The target is the bacterial flagellar protein FlgN.

Target sequence: MKSVRGEFVRKLGCLRLELQHLEESLRTNNLSGIEDQSRSIQDLLLDLVKQQRKLTRAEQLSLRPRFASLREDALHSLEVARRILDDSLEAMLVLVKSVQETSGYGRDAQGTSIMVDRKA

Starting nanobody sequence: QVQLQESGGGLVQPGGSLRLSCAASGSTLGDDPVGWYRQPPGKQREWVATILGPNKIYYADSVKGRFAISRDNAKNTVYLQMNDLKPEDTAVYYCNAYIDLQLSWGQGTQVTVSS

A model of the two together, with the target as the first chain:
């Protein structure tokens, strides 16, 4: 059975690879992949938080230099996911507005009911 | 220091099979994550398959159902069984492993699928 440090490190490696797979699933619009990898990432993160509390201070310090690279990879993958989701939402809103205008459901250009309110 | 060495590549006809090996030295793989990648001629490297932990396996859509990844811890080796090979599978195949948060790559093995 591997040490607490060894298992923690192995699960960090798995997390990094799952993030890469999620990024690929997002780029290729693989919905089943997105679901599977998101679930796996959530499970890994929860388990890693619990295992981190079992690491000694010396073990935490020995791993600190490696966390910067992992953090950068995770933040990059999350930003890609956010951009893909924002682009998809924007395309969907354009389509919905176009259907409303061609089907006669909406109001004229001065109508008040179905405008997305942009807020900073 | 972990060193990875791929082997098992070669020339094979379409429809044929090959088994690639990714052997580790300098450390035990155990259940550490291992991936297979390939670089077709003139193209960028692309992901093929990954084995995570004891039993979680992912495949790229282009190889799903034809390729199988497996692990033999007694031999400190991860395998990629490639069946029903097609000309588009021609590439240099690489393995990598995450051991102690360090990513190690092998040197690659050439697979050529040609009549």
């Amino acid at each position: 059975m591997k040490s607490v440090r060894g298992e923690f490190v192995r699960k960090l490696g798995c997390l990094r690879l799952e993030l890469q797979h999620l990024e690929e699933s997002l780029r290729t619009n693989n919905l089943s992949g997105i679901e599977d990898q998101s679930r796996s990432i959530q499970d890994l993160l929860l388990d890693l938080v619990k295992q981190q509390r079992k690491l000694t201070r010396a073990e935490q310090l020995s791993l600190r230099p490696r966390f910067a690279s992992l953090r950068e990879d995770a933040l990059h993958s999350l930003e890609v996911a956010r951009r893909i989701l924002d682009d998809s939402l924007e395309a969907m809103l354009v389509l919905v507005k176009s259907v409303q205008e061609t089907s006669g459901y909406g109001r004229d250009a001065q109508g008040t009911s179905i405008m997305v309110d942009r807020k900073a | 220091q972990v060193q990875l060495q791929e082997s098992g590549g070669g020339l094979v006809q379409p429809g044929g099979s090959l088994r690639l090996s990714c052997a580790a030295s300098g450390s035990t793989l155990g259940d550490d994550p291992v991936g297979w990648y390939r670089q077709p001629p003139g193209k960028q490297r692309e992901w093929v398959a990954t084995i995570l932990g004891p039993n979680k396996i992912y495949y790229a859509d282009s190889v799903k159902g034809r390729f199988a990844i497996s692990r033999d811890n007694a031999k400190n080796t991860v395998y990629l069984q490639m069946n029903d090979l097609k000309p588009e599978d021609t590439a240099v195949y690489y393995c990598n492993a995450y051991i102690d948060l360090q990513l190690s790559w092998g040197q690659g093995t050439q697979v050529t699928v040609s009549s």

The structures and binding effects described here, however plausible, are computed predictions and have not been measured.

The first step combines the binder mutations Asp32→Asn in CDR1 and Tyr58→Arg in CDR2 (numbering is sequential along each chain). Asp32 forms a salt bridge with target Lys2, while Tyr58 lies against target Glu18 and His21 and hydrogen-bonds to the former. Against the target, the double mutant is predicted to perform far better than the starting nanobody, and it becomes the working design. Asn32 only grazes target Met1 and Arg10, whereas Arg58 forms a salt bridge with Glu18. Charge pairing may contribute, although neither mutation is tested alone and other contacts also shift.

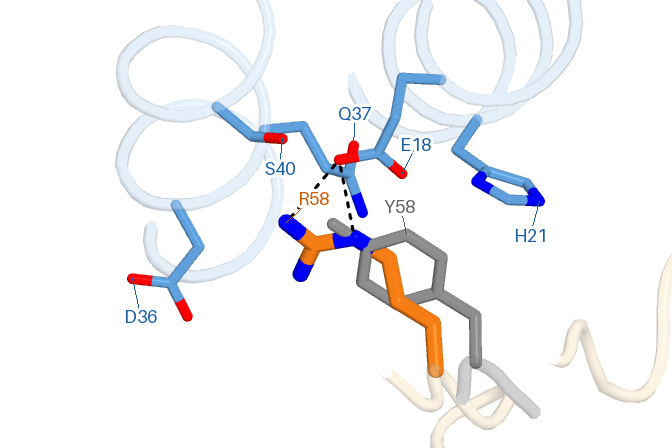
Tyr58→Arg, with the old side chain in gray, the new one in orange and target residues, including Glu18 and His21, in blue. These views use one predicted model apiece and draw its polar contacts as dashes; the text follows the consensus of the predictions, so the two can differ.

Next, Leu101→Ile alters a CDR3 residue that contacts target Val9, Leu63 and Arg66, with a backbone hydrogen bond to the arginine. In this variant, predicted recognition of the target is poorer, so leucine stays. Ile101 exchanges target Leu63 for Leu12 and lacks the hydrogen bond, suggesting that branching close to the backbone fits this site less well.

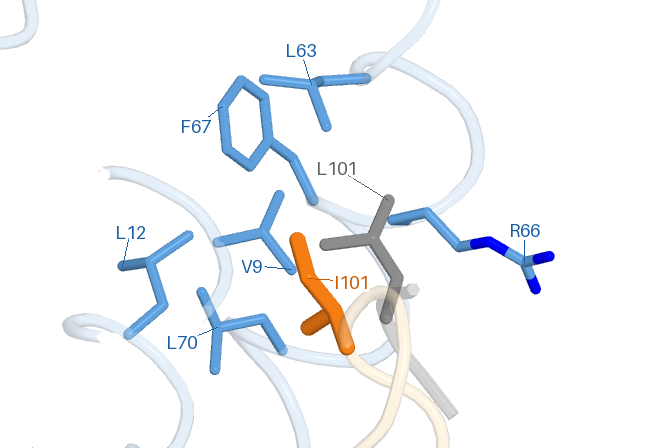
Leu101→Ile near target Val9, Leu12, Leu63 and Arg66, with the old binder laid onto the new pose.

Val34→Ile in CDR1 is then paired with Leu52→Ala in CDR2. Val34 just reaches target Leu17, and Leu52 rests on target Cys14 and Glu18. Taken together, the mutations appear to strongly disfavor predicted binding and are discarded. The variant has no reliable placement on the target, possibly because alanine leaves a gap or isoleucine crowds its surroundings.

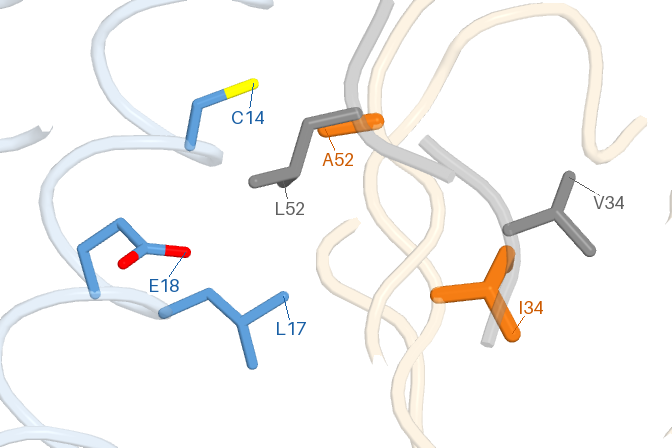
Leu52→Ala and Val34→Ile with target Cys14, Leu17 and Glu18.

The following step applies Leu52→Ala alone, shortening the side chain that covers target Cys14 and Glu18. When introduced into the working design, it is predicted to impair binding severely and is not kept. Again no dependable complex emerges. The truncation is thus sufficient without Val34→Ile, probably because it removes nonpolar contact with the target helix.

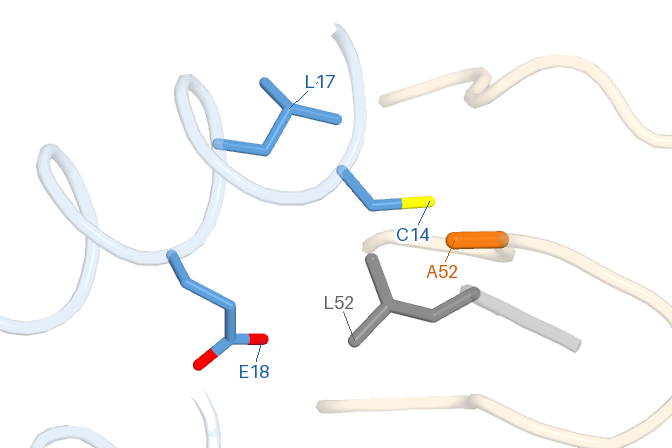
Leu52→Ala beside target Cys14, Leu17 and Glu18.

Leu52→Thr places a small, branched, polar residue at the same contact with target Cys14 and Glu18. The threonine form is expected to perform far worse than the working design, which keeps Leu52. Its binding geometry is uncertain, but both replacements are consistent with a need for leucine's reach and hydrophobic bulk.

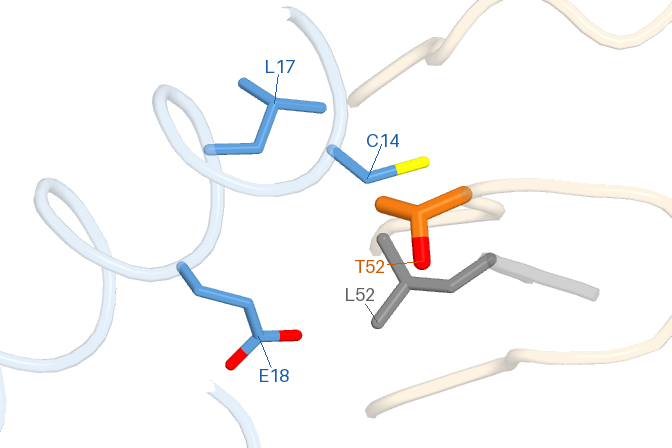
Leu52→Thr beside target Cys14, Leu17 and Glu18.

Arg58→Lys and Tyr98→His come next. Arg58 pairs with target Glu18, and Tyr98 in CDR3 covers target Leu12, Gly13 and Arg16. In this variant, computed recognition is much poorer, and neither mutation is retained. New contacts cannot be assigned reliably. Lysine keeps the charge but lacks arginine's broad guanidinium group, and histidine offers a smaller ring than tyrosine, so either could be responsible.

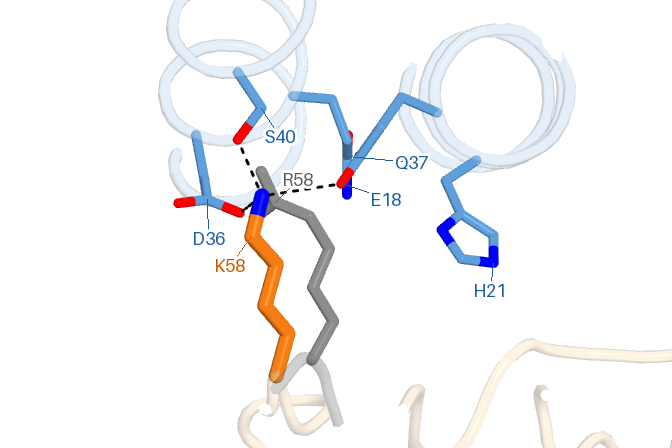
Arg58→Lys with target Glu18, His21 and nearby residues.

Another step joins Pro33→Tyr with Tyr98→Ala. Pro33 in CDR1 sits against target Gly13, Cys14 and Leu17, adjoining the patch under binder Tyr98. As a pair, these mutations appear highly unfavorable for modelled binding and are dropped. The complex is poorly defined. Tyrosine may be too large for proline's close approach to the helix, while alanine would remove a broad aromatic contact.

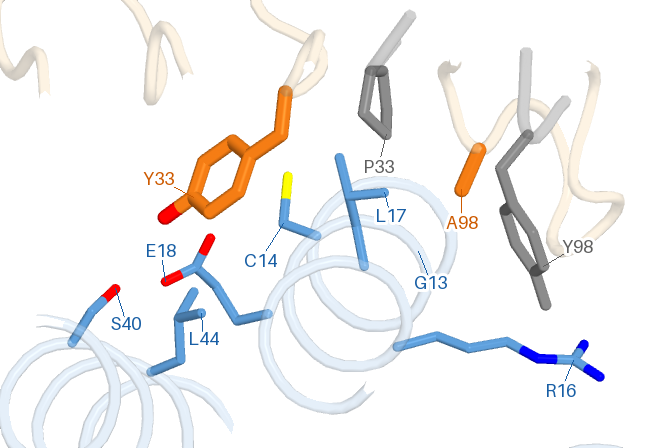
Pro33→Tyr and Tyr98→Ala with target residues including Gly13, Cys14, Arg16 and Leu17.

Leu101→Phe enlarges the side chain that meets target Val9, Leu63 and Arg66. Introduced into this binder, it greatly weakens predicted binding, so leucine remains. Phe101 reaches the same residues but loses the backbone hydrogen bond to Arg66, and binder Tyr37 switches its hydrogen bond from target Gln20 to His21. Accommodating the ring may shift the whole binder.

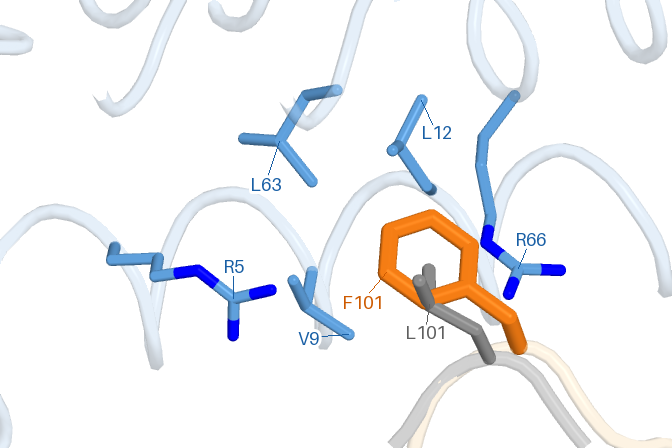
Leu101→Phe among target Arg5, Val9, Leu12, Leu63 and Arg66.

Asp100→Gln removes a charge from a CDR3 residue that, in the working design, only brushes target Val9. The glutamine form is predicted to perform better and is carried forward. Gln100 has no persistent target contact. Binder Gln44 gains a hydrogen bond to target Arg27, while binder Tyr37, Trp47 and Thr50 lose theirs to target Gln20 or His21. These contacts do not readily explain the gain.

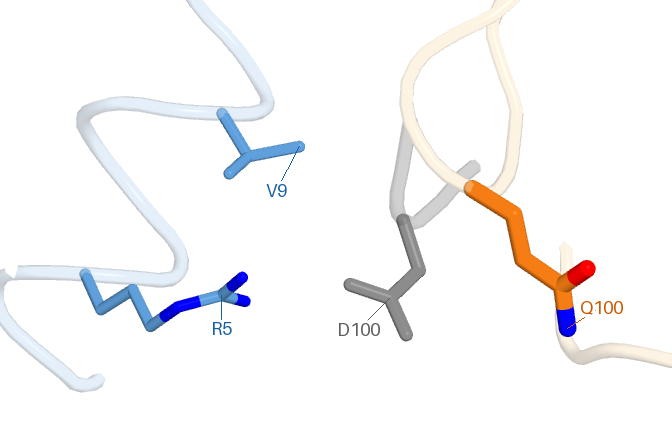
Asp100→Gln near target Arg5 and Val9.

Lys56→Ala in CDR2 is next combined with Leu103→Ile in CDR3. Lys56 lightly touches target Ser40, and Leu103 leans on target Arg16. Predicted recognition is far poorer in this variant, which is set aside. Ala56 makes no lasting contact, Ile103 reaches target Arg16 and Leu17, and binder Asn96 gains a hydrogen bond to target Gln20. The cause of the loss is not evident from these contacts.

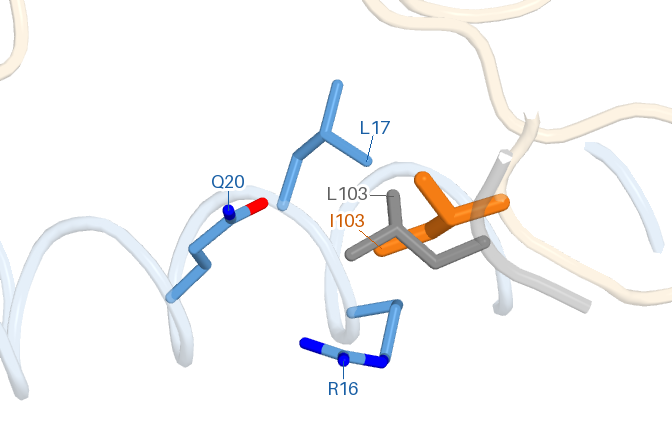
Leu103→Ile with target Arg16, Leu17 and Gln20.

The next step introduces Asn55→Asp and Tyr98→Trp. Asn55 in CDR2 has no consistent target partner, whereas Tyr98 lies over target Leu12, Gly13 and Arg16. Together, the mutations appear to favor predicted binding, and both enter the working design. Asp55 also lacks a partner. Trp98 preserves the tyrosine's contacts, adds target Val9 and Arg66, and hydrogen-bonds to the Val9 backbone. Its larger ring plausibly suits the space over Gly13, which has no side chain, although this step does not separate the two mutations.

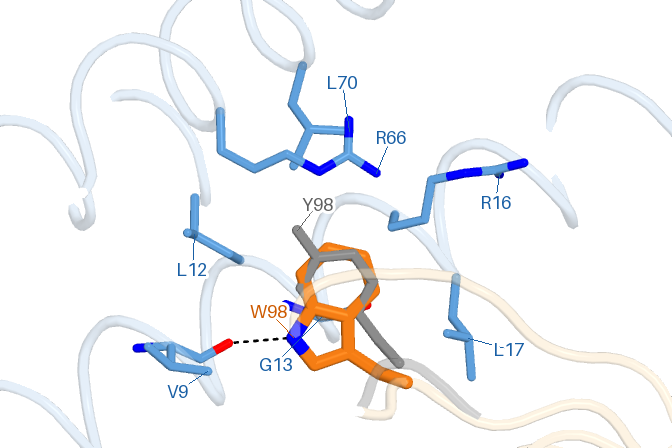
Tyr98→Trp with target residues including Val9, Leu12, Gly13, Arg16 and Arg66.

Gly35→Asn and Leu101→Pro follow. Gly35 in CDR1 skims target Leu17, while Leu101 now contacts target Val9 and Leu63 and retains its backbone hydrogen bond to Arg66. When introduced together, they are expected to impair binding sharply, and both are rejected. No clear binding mode is found. Proline constrains the backbone and lacks an amide hydrogen, which could disturb CDR3, and asparagine may not fit where glycine does.

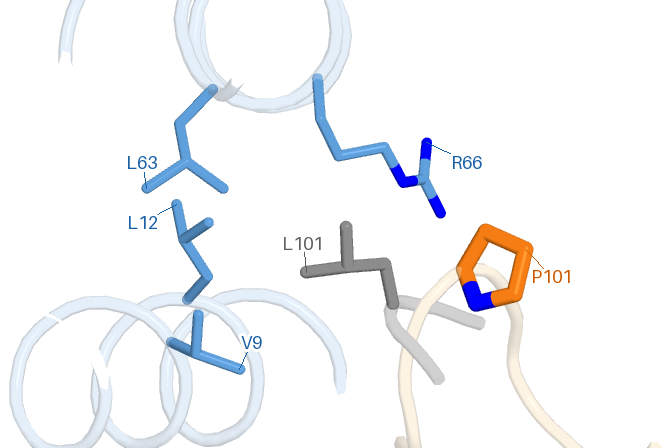
Leu101→Pro near target Val9, Leu12, Leu63 and Arg66, with the variant laid onto the earlier design's pose.

Asn32→Ser with Leu101→Asp changes a marginal contact with target Arg10 and the nonpolar contact with target Val9 and Leu63. This form is computed to perform far worse than the working design and is not adopted. Its position on the target is unresolved. Placing a carboxylate against hydrophobic residues is probably costly, even near target Arg66, though serine may also contribute.

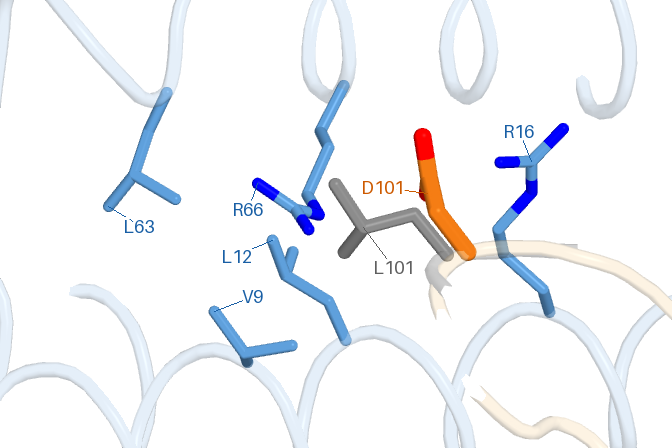
Leu101→Asp among target Val9, Leu12, Arg16, Leu63 and Arg66.

Asn32→Leu is then tried with Leu103→Ile. Asn32 grazes target Arg10, and Leu103 now spans target Arg16, Leu17 and Gln20. In this variant, modelled recognition is poorer, leaving the working design unchanged. Leu32 settles against Arg10, but Ile103 loses Gln20 and, among other shifts, binder Arg45 loses a salt bridge with target Glu24. Both variants containing Ile103 fare worse, hinting that leucine's shape is preferred, although neither isolates it.

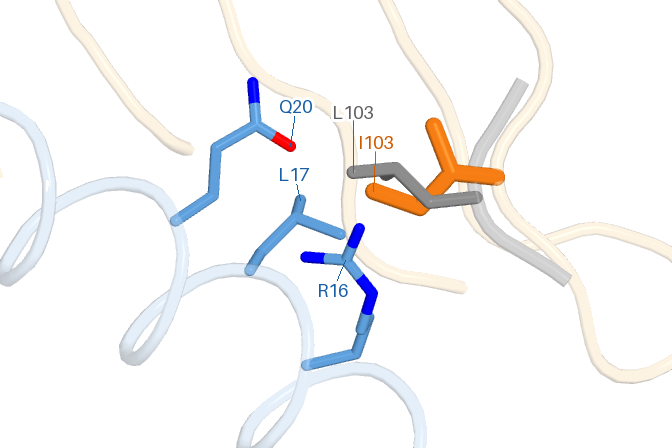
Leu103→Ile beside target Arg16, Leu17 and Gln20.

Asn32→Asp and Asp55→Asn restore two starting residues. Asn32 has only its slight contact with target Arg10, and Asp55 has no steady partner. Taken together, the reversions appear roughly neutral for predicted binding, and the working design stays as it is. Contacts at both positions are unchanged. Unless the reversions offset each other, this points to Trp98 rather than Asp55 as the source of their earlier joint gain.

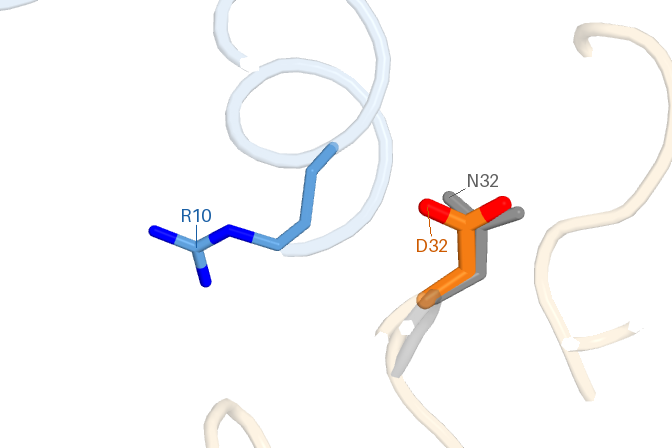
Asn32→Asp next to target Arg10.

Asp31→Gly and Asn32→Asp alter adjacent CDR1 residues, the first salt-bridged to target Lys2 and the second just reaching target Arg10. Introduced into this binder, they impair predicted binding and are not kept. Gly31 and Asp32 each only brush Arg10. Loss of the salt bridge is a likely cause, since moving the acid one position along does not recover it.

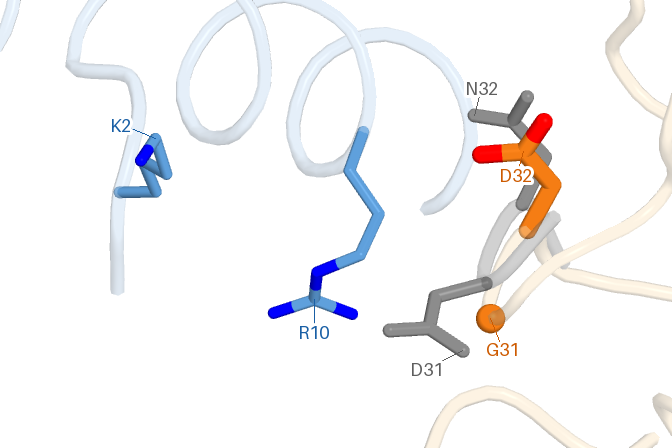
Asp31→Gly and Asn32→Asp with target Lys2 and Arg10.

Pro33→Phe replaces the compact ring lying against target Gly13, Cys14 and Leu17. The phenylalanine form is predicted to perform far worse than the working design, so proline is retained. No trustworthy arrangement of the complex results. A bulky side chain may hold the binder away from the helix, and CDR1 may also depend on proline's rigidity.

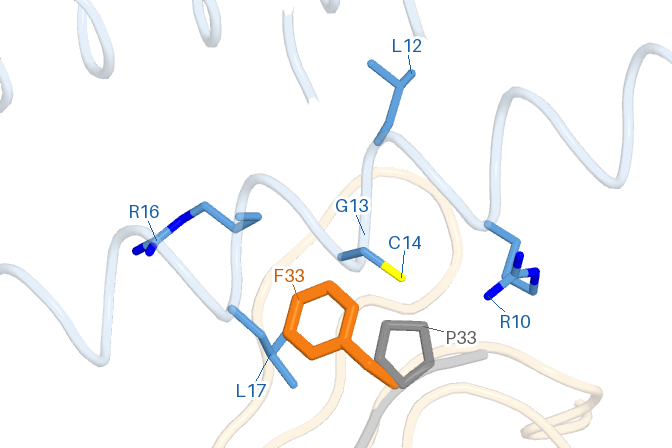
Pro33→Phe near target Gly13, Cys14 and Leu17, with the variant superposed on the earlier design's pose.

Leu101→Gln and Leu103→Phe change two CDR3 leucines, one resting on target Val9 and Leu63 and the other on target Arg16, Leu17 and Gln20. Predicted recognition is much poorer in this variant, and both leucines stay. Its contacts are too uncertain to describe. Added polarity at position 101, added bulk at 103, or both could disrupt the fit.

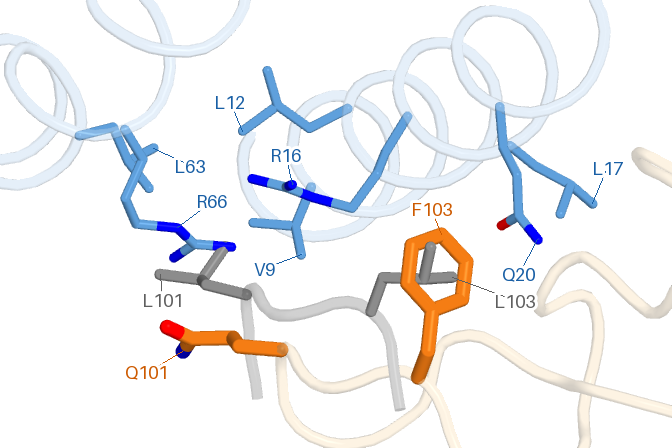
Leu101→Gln and Leu103→Phe with target residues including Val9, Arg16, Leu17, Gln20 and Leu63.

Pro33→Glu is combined with Leu101→Ile, affecting the proline on target Gly13, Cys14 and Leu17 and the leucine on target Val9 and Leu63. Jointly, they appear to strongly disfavor computed binding and are discarded. The binder cannot be placed with confidence. Ile101 is unfavorable alone in an earlier working design, and glutamate may add a penalty by bringing charge to a largely nonpolar patch.

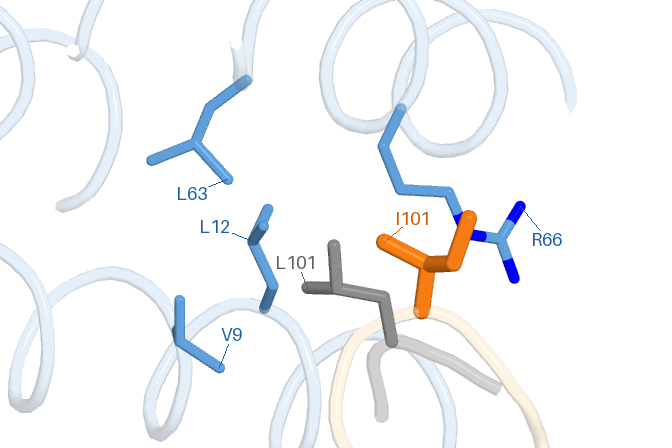
Leu101→Ile near target Val9, Leu12, Leu63 and Arg66, with the variant superposed on the earlier design's pose.

The best design overall carries Asp32→Asn, Asn55→Asp, Tyr58→Arg, Tyr98→Trp and Asp100→Gln. It is predicted to bind far better than the starting nanobody, and its interface is modelled with confidence.

Final sequence: QVQLQESGGGLVQPGGSLRLSCAASGSTLGDNPVGWYRQPPGKQREWVATILGPDKIRYADSVKGRFAISRDNAKNTVYLQMNDLKPEDTAVYYCNAWIQLQLSWGQGTQVTVSS

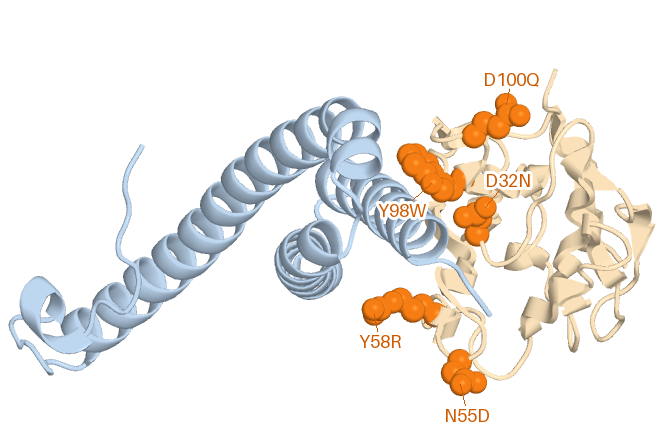
The whole final complex, with the target in pale blue, the binder in pale orange and side chains that differ from the start as orange spheres.

Against FlgN, the predictions favor a binder that lays closely fitted nonpolar side chains along the target helix from Val9 to His21. Binder position 33 suits a compact proline over target Gly13, Cys14 and Leu17, and position 52 suits leucine against Cys14. Position 98 favors a large aromatic residue, with tryptophan also hydrogen-bonding to the backbone of target Val9. Position 101 favors leucine, which meets target Val9 and Leu63 while preserving a backbone hydrogen bond to Arg66. Leucine also seems preferable at 103, though only paired mutations support this.

Around this core, the best design places binder Asp31 opposite target Lys2 and binder Arg45 opposite target Glu24, while framework Tyr37, Trp47 and Trp105 cover target Gln20, His21 and Glu24. Binder Arg58 and Gln100 accompany predicted gains but are not among the final contacts, and positions 32 and 55 appear to accept either asparagine or aspartate. The predictions argue against shrinking Leu52, putting bulk or charge at position 33, giving up the acid at 31, or replacing Leu101, even with another hydrophobic residue.